Student: The target is a macrophage migration inhibitory factor homolog from flowering plants: MPCLNISTNVNLEGVDTSFVLSEATSTVAKLIGKPEAYVMIVLKGSVPMSFGGTEQPAAYAELVSIGGLNADVNKKLSAAISEMLETKLSIPKSRFFLKFYDTKGSFFGWNGSTF

The starting nanobody is: QVQLVESGGGLVQAGGSLRLSCVVSGSINEKYIVGWYRQAPGKQRELVAAILSNGNTYYVDSVKGRFTISKDNAKKTVYLQMNSLKPEDTADYFCNLVLVESVNGQVWGQGTQVTVSS

Here is the predicted structure of the unmutated complex.
């Protein structure tokens, strides 16, 4: 039941955001091993952001998951998500931070209840 | 090793009813979701209804009030009661099990065909 929340200073005007959301959904679902029906992707563009003292293209993301995170999976997720952002948004991999949050079903609300 | 076997599909006239069954083999000692998905020819598979181990249920808007998902823990079976069937309900129906807190804890059944004639 993963949620990937991406913030970037890149302007998304003219970007095929539906394709970005779809590809991110497929990537997260595959690597975590959960149905796409329970994957959420949030993409926020034009966020004031600096990294290393500059406002060049950058991004920060958080991935929350009910289990399914470990060193190997996290490395694959970081690689796949950074590649997607570089290819689709021209964000260098060196200017992207991704933080992972492991949680439990009882700490994750859905459909008027928890998991 | 958990396996899912669907049954109950068939040909039915519009306005009719069918009950699909998903028999779960094996033991589950953790939080789970059982979902019914459907896939019409040339379309992507969509979640239709789900039931969680805690009893919470979900329905996609197009089936609300017509379909009911339920479970019988003694029989290890999840049912989808489909009433007031429409031609647009025609699809392959698949049962899916998700172990909520496990990596790669997803299992699919092989599916059962539902055809609704006008």
């Amino acid at each position: 039941m993963p949620c990937l929340n991406i913030s970037t200073n890149v302007n998304l005007e003219g970007v095929d955001t539906s394709f970005v959301l779809s590809e991110a959904t497929s990537t997260v679902a595959k690597l975590i091993g959960k149905p796409e029906a329970y994957v959420m992707i949030v993409l926020k563009g034009s966020v004031p952001m600096s990294f290393g003292g500059t406002e060049q293209p950058a991004a920060y993301a958080e991935l929350v998951s009910i289990g399914g995170l470990n060193a190997d999976v996290n490395k694959k997720l970081s690689a796949a998500i950074s590649e997607m952002l570089e290819t689709k948004l021209s964000i260098p991999k060196s200017r992207f931070f991704l933080k992972f949050y492991d949680t439990k079903g009882s700490f994750f609300g859905w459909n008027g209840s928890t998991f | 090793q958990v396996q899912l076997v669907e049954s109950g599909g068939g040909l039915v006239q519009a306005g009719g009813s069918l009950r699909l069954s998903c028999v779960v083999s094996g033991s589950i000692n953790e939080k789970y979701i059982v979902g019914w998905y459907r896939q019409a020819p040339g379309k992507q598979r969509e979640l239709v209804a789900a039931i969680l181990s805690n009893g919470n249920t979900y329905y996609v808007d197009s089936v609300k009030g017509r379909f009911t998902i339920s479970k019988d823990n003694a029989k290890k079976t999840v049912y989808l009661q489909m009433n007031s069937l429409k031609p647009e309900d025609t699809a392959d129906y698949f049962c899916n099990l998700v172990l909520v807190e496990s990596v790669n804890g997803q299992v699919w059944g092989q599916g059962t065909q539902v055809t609704v004639s006008s």

Where do they meet?

Tutor: Mostly on target loops. Nanobody CDR3 lies along M1, K34, P35, I66 and G68, CDR2 meets W110, N111 and F115, CDR1 also reaches F115, and the framework rests against A37 and Y38. Numbering is sequential along each chain, with no antibody scheme. All structures and outcomes here are computed, not measured.

Student: What does V98F in the nanobody's CDR3 do?

Tutor: It leaves predicted stability about level, so the starting design remains the reference, our running best. Valine touches target M1 and P35, and the ring adds Y38. However, nanobody L99 loses its backbone hydrogen bond to target K34, which may offset the gain.

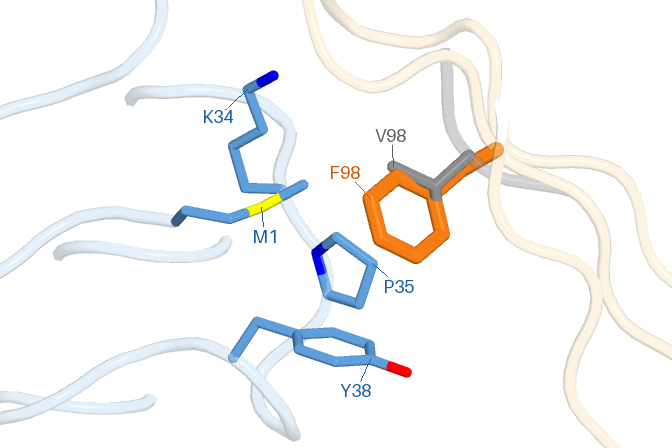
V98F, with the old side chain in gray, the new in orange, and target M1, K34, P35 and Y38 in blue. The close-ups each come from a single predicted structure, whose polar contacts are dashed; the text goes by what most predictions agree on, which may be fewer bonds.

Student: And Q106M, also in CDR3?

Tutor: The prediction hardly moves, and the reference stays. Glutamine lies against target P35. Methionine reaches K34 as well, without evident benefit here.

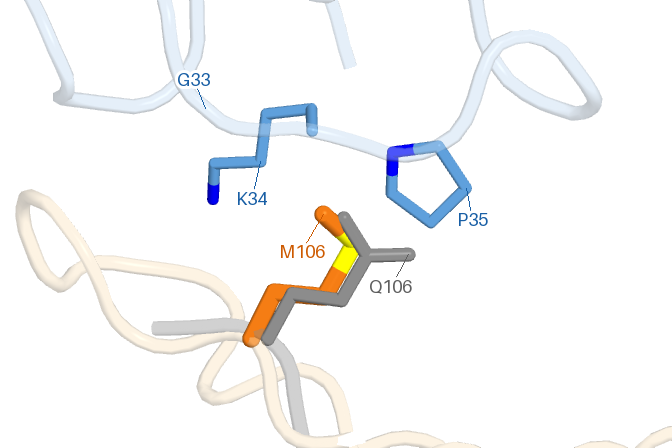
Q106M with target G33, K34 and P35.

Student: What about S102R, in the same loop?

Tutor: This mutant ties with the reference and is set aside. Serine and arginine both only graze target K34, so the added charge finds no partner. The L99 backbone bond to K34 is lost too.

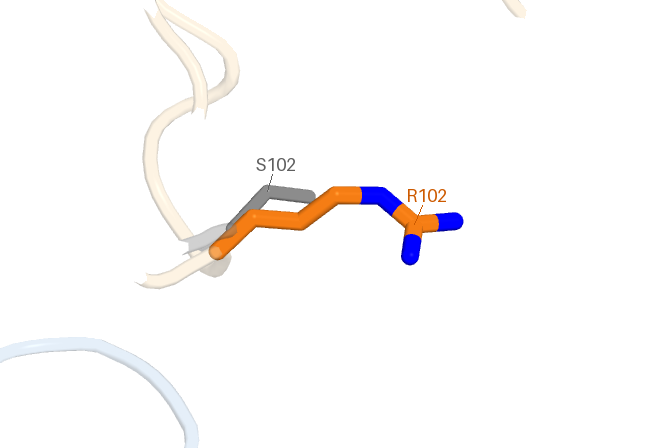
S102R, with no target residue near enough to draw.

Student: How does its neighbor fare with V103G?

Tutor: It is predicted to stabilize the complex and becomes the reference. Valine presses against target G68, whereas glycine just brushes I32 and G68. Less contact does better, perhaps because glycine relieves crowding or lets CDR3 bend more comfortably.

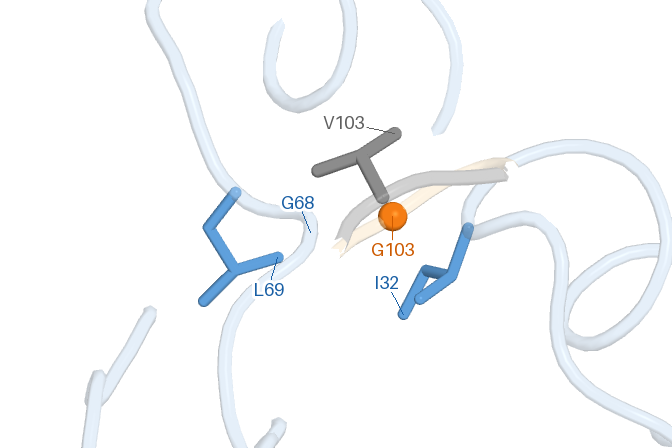
V103G with target I32, G68 and L69.

Student: Suppose L52W in CDR2 is combined with V98F?

Tutor: The pair comes out ahead in the prediction, and both are carried forward. Tryptophan offers a broader face to target W110 and F115, the same aromatics leucine touches. F98 extends from M1 and P35 to K34 and Y38. Nanobody V100 gains contact with M1, while I33 leaves M1 and Y38, and T57 loses its backbone bond to target N111.

Student: Does the tryptophan deserve the credit?

Tutor: We can't tell. V98F alone is neutral, but that comparison predates G103, and L52W never appears alone.

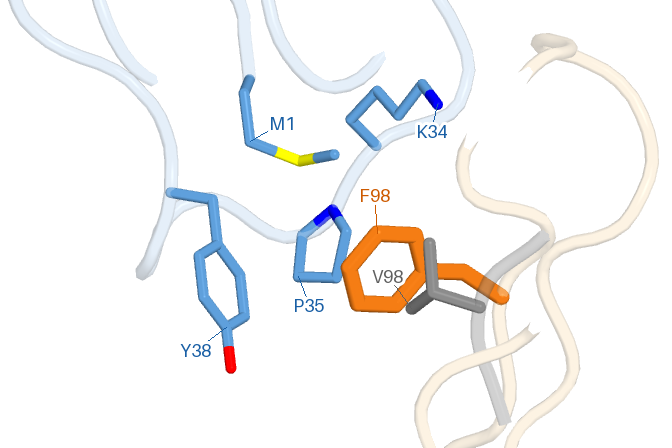
V98F with target M1, K34, P35 and Y38.

Student: What happens with Y58Q in CDR2?

Tutor: It is predicted to destabilize the complex, so tyrosine stays. The ring lies against target W110 and N111. Glutamine keeps W110 and hydrogen-bonds to Y38, but gives up N111. The new bond apparently cannot replace the ring's broad surface.

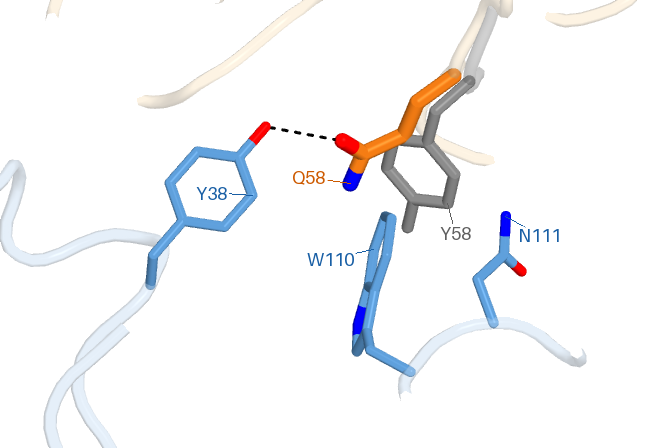
Y58Q with target Y38, W110 and N111.

Student: And a smaller residue there, Y58S?

Tutor: That also comes out behind in the prediction. Serine still touches target W110 but no longer N111, which fits a need for more coverage.

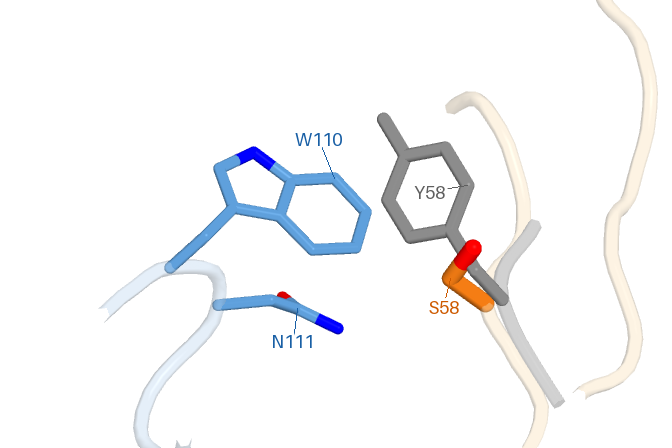
Y58S with target W110 and N111.

Student: Back in CDR3, what does G103I do?

Tutor: It is predicted to destabilize the complex severely, and glycine is kept. Glycine skims target I32, G33, K34 and G68, while isoleucine leans into G68 and V73. Although nanobody Q106 picks up K34, Y37 loses target A37, V100 loses F115, and S102 loses its backbone bond to K34. Such scattered losses suggest that the branched side chain shifts how the nanobody sits.

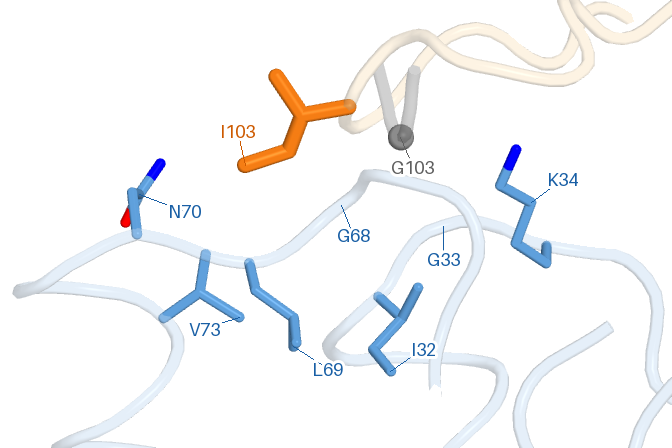
G103I with nearby target residues, including I32, K34, G68 and V73.

Student: How about Q106M on the present reference?

Tutor: Here it comes out ahead in the prediction and joins the reference. Glutamine touches only target P35, while methionine stretches across G33, K34 and P35. A flexible, nonpolar chain suits proline's ring and lysine's hydrocarbon stem. The intervening mutations may position it better than before, so a neutral result need not hold in another background.

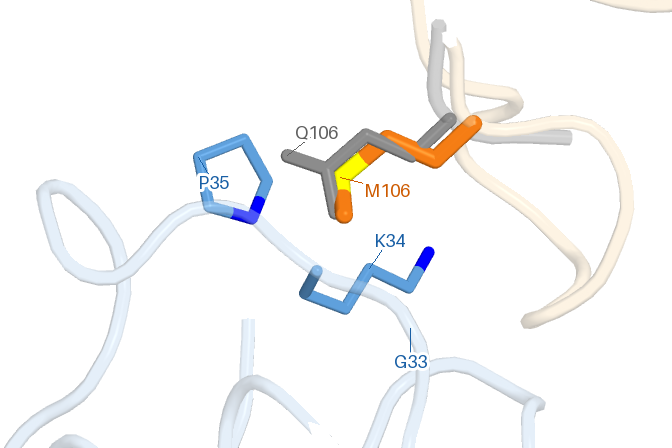
Q106M with target G33, K34 and P35.

Student: What does V100I change in CDR3?

Tutor: Predicted stability is much the same, so valine remains. Isoleucine preserves the contact with target M1 and the backbone bond to K34, but loses F115. Nanobody K31 also drops its hydrogen bond to the F115 backbone. The contacts don't explain why these losses cost so little.

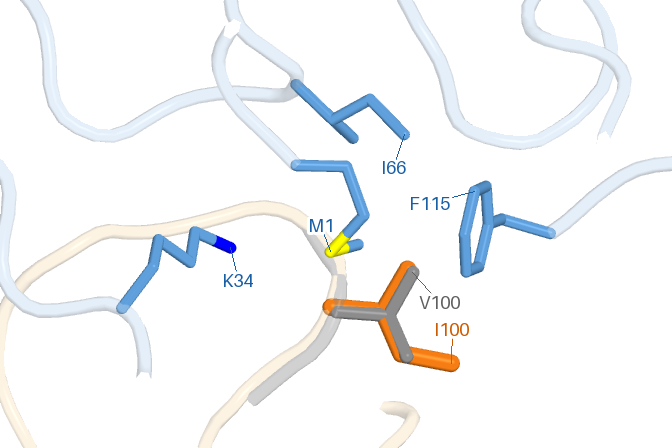
V100I with target M1, K34, I66 and F115.

Student: And Y58L in CDR2?

Tutor: The mutant falls behind the reference in the prediction. Like glutamine and serine, leucine holds target W110 and loses N111. Hydrophobicity alone seems insufficient, and tyrosine's flat shape and reach probably matter.

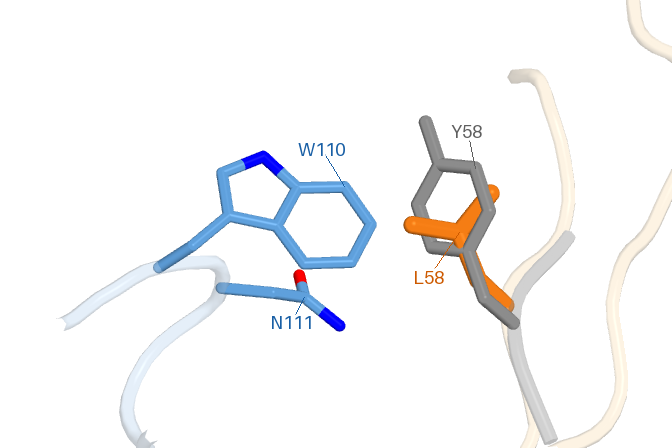
Y58L with target W110 and N111.

Student: What if CDR3 takes F98T and L99I together?

Tutor: They draw level in the prediction, and neither is adopted. Of the ring's target partners, M1, K34, P35 and Y38, threonine retains only P35, and nanobody V100 loses M1. Isoleucine keeps the backbone bond that leucine makes to K34. The contacts leave this tolerance unexplained, and we can't separate the two mutations' effects.

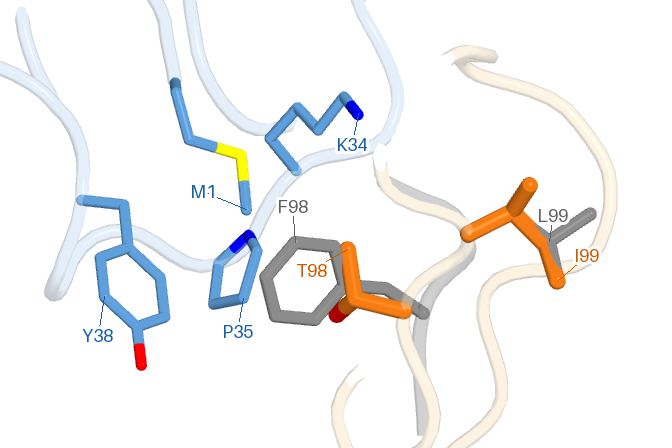
F98T, from the F98T and L99I mutant, with target M1, K34, P35 and Y38.

Student: What about L99Y by itself?

Tutor: No appreciable change is predicted, and leucine stays. Both residues bond to target K34 through their own backbone, which may be why this position accepts different side chains.

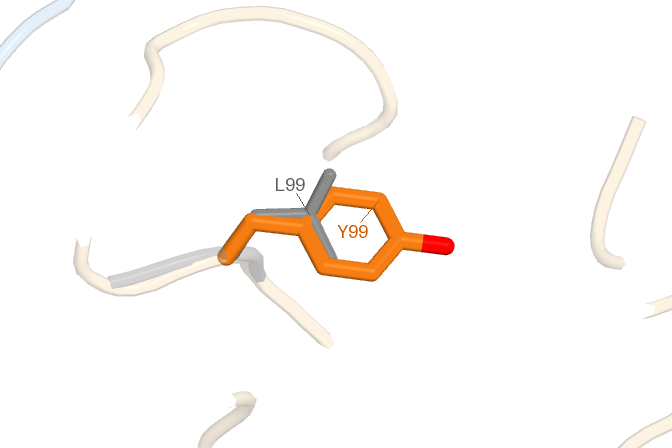
L99Y, with no target residue within drawing range.

Student: And F98S alone?

Tutor: It comes out far behind in the prediction. Serine keeps target P35 but loses M1, K34 and Y38, and nanobody V100 slips off M1. Removing the ring plausibly leaves a gap. Yet the threonine mutant loses the same contacts and stays level, so threonine's extra methyl or the accompanying L99I may compensate.

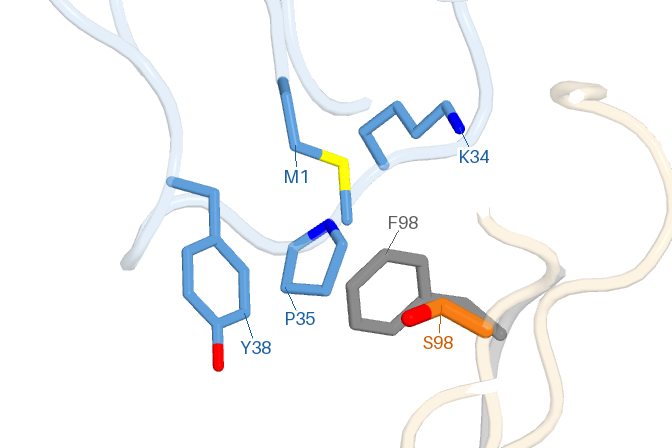
F98S with target M1, K34, P35 and Y38.

Student: How does N96M do, near the start of CDR3?

Tutor: It is predicted to destabilize the complex, so asparagine is retained. Methionine turns a glancing contact with target P35 into a firm one, but framework Y37 loses target A37. The longer chain may nudge the framework away.

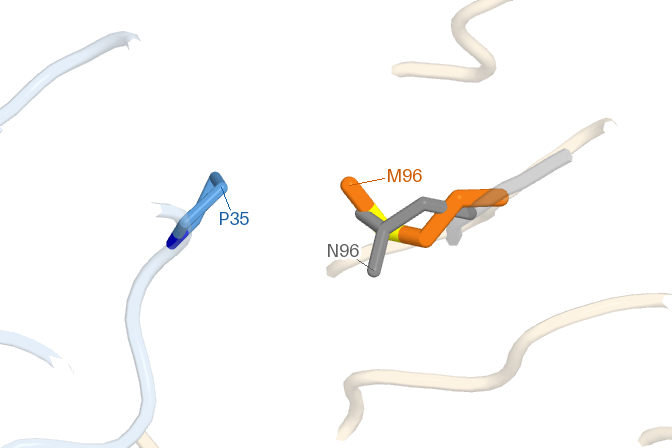
N96M with target P35.

Student: And F98Y, which adds just a hydroxyl?

Tutor: The mutant lands far behind in the prediction and is dropped. Its placement on the target is too uncertain to assign contacts. The hydroxyl might lack room or a partner where phenylalanine nestles among target M1, K34, P35 and Y38, but that is conjecture.

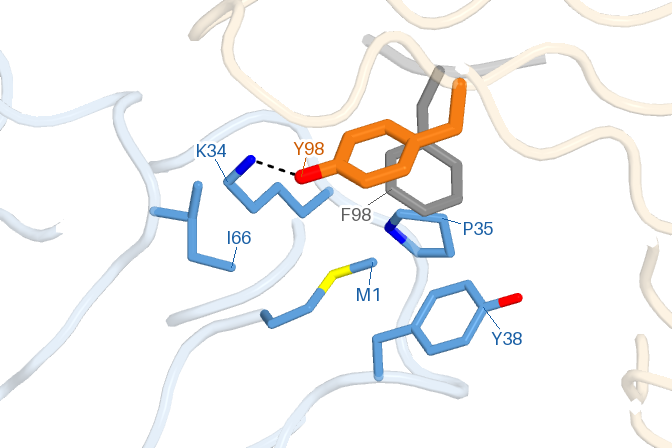
F98Y with target M1, K34, P35, Y38 and I66.

Student: What about K31S in CDR1 together with G103A?

Tutor: Together they are predicted to destabilize the complex greatly. Lysine lies against target F115 and hydrogen-bonds to its backbone, while serine makes no lasting contact. Alanine presses on target G68, where glycine only skirts I32, G33, G67 and G68. Nanobody I33 gains F115, but Y58 loses N111 and V100 loses M1. Either mutation could be responsible, though the result agrees with the preference for glycine at 103.

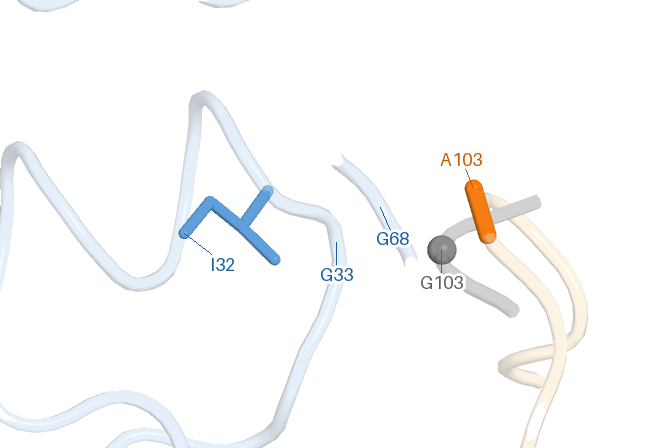
G103A with target I32, G33 and G68.

Student: Which design is best overall?

Tutor: The one carrying L52W, V98F, V103G and Q106M. It comes out far ahead of the start in the prediction, with a confidently modelled interface.

Its sequence is: QVQLVESGGGLVQAGGSLRLSCVVSGSINEKYIVGWYRQAPGKQRELVAAIWSNGNTYYVDSVKGRFTISKDNAKKTVYLQMNSLKPEDTADYFCNLFLVESGNGMVWGQGTQVTVSS

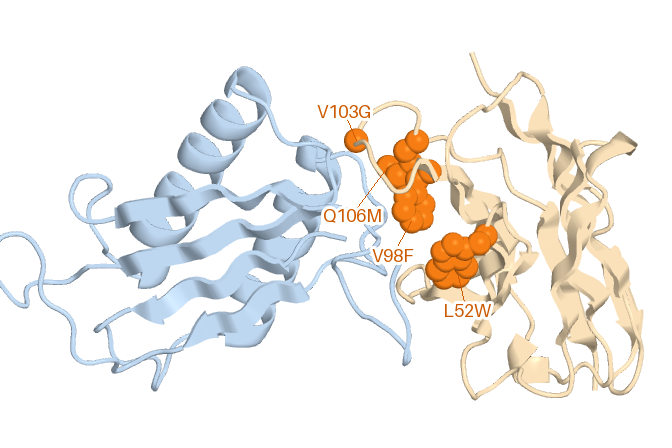
The final complex, with the target pale blue, the nanobody pale orange and the side chains that differ from the start as orange spheres.

Student: So what does this target want from a binder?

Tutor: The predictions favor nonpolar cover around target M1, K34, P35 and Y38, supplied by nanobody F98, V100 and M106, with backbone hydrogen bonds from positions 99, 100 and 102 to K34. They favor tyrosine at 58 against target W110 and N111, and glycine at 103 beside G68. W52 lies against W110 and F115, although its own contribution is unresolved. K31 holds target F115, E101 bonds to the G105 backbone, and framework Y37 and L47 rest on A37.

Positions 99, 100 and 102 tolerate the substitutions tried, with no predicted gain. The predictions argue against branched bulk at 103, glutamine, serine or leucine at 58, serine or tyrosine at 98, and methionine at 96. An added contact is worth judging by what it displaces elsewhere.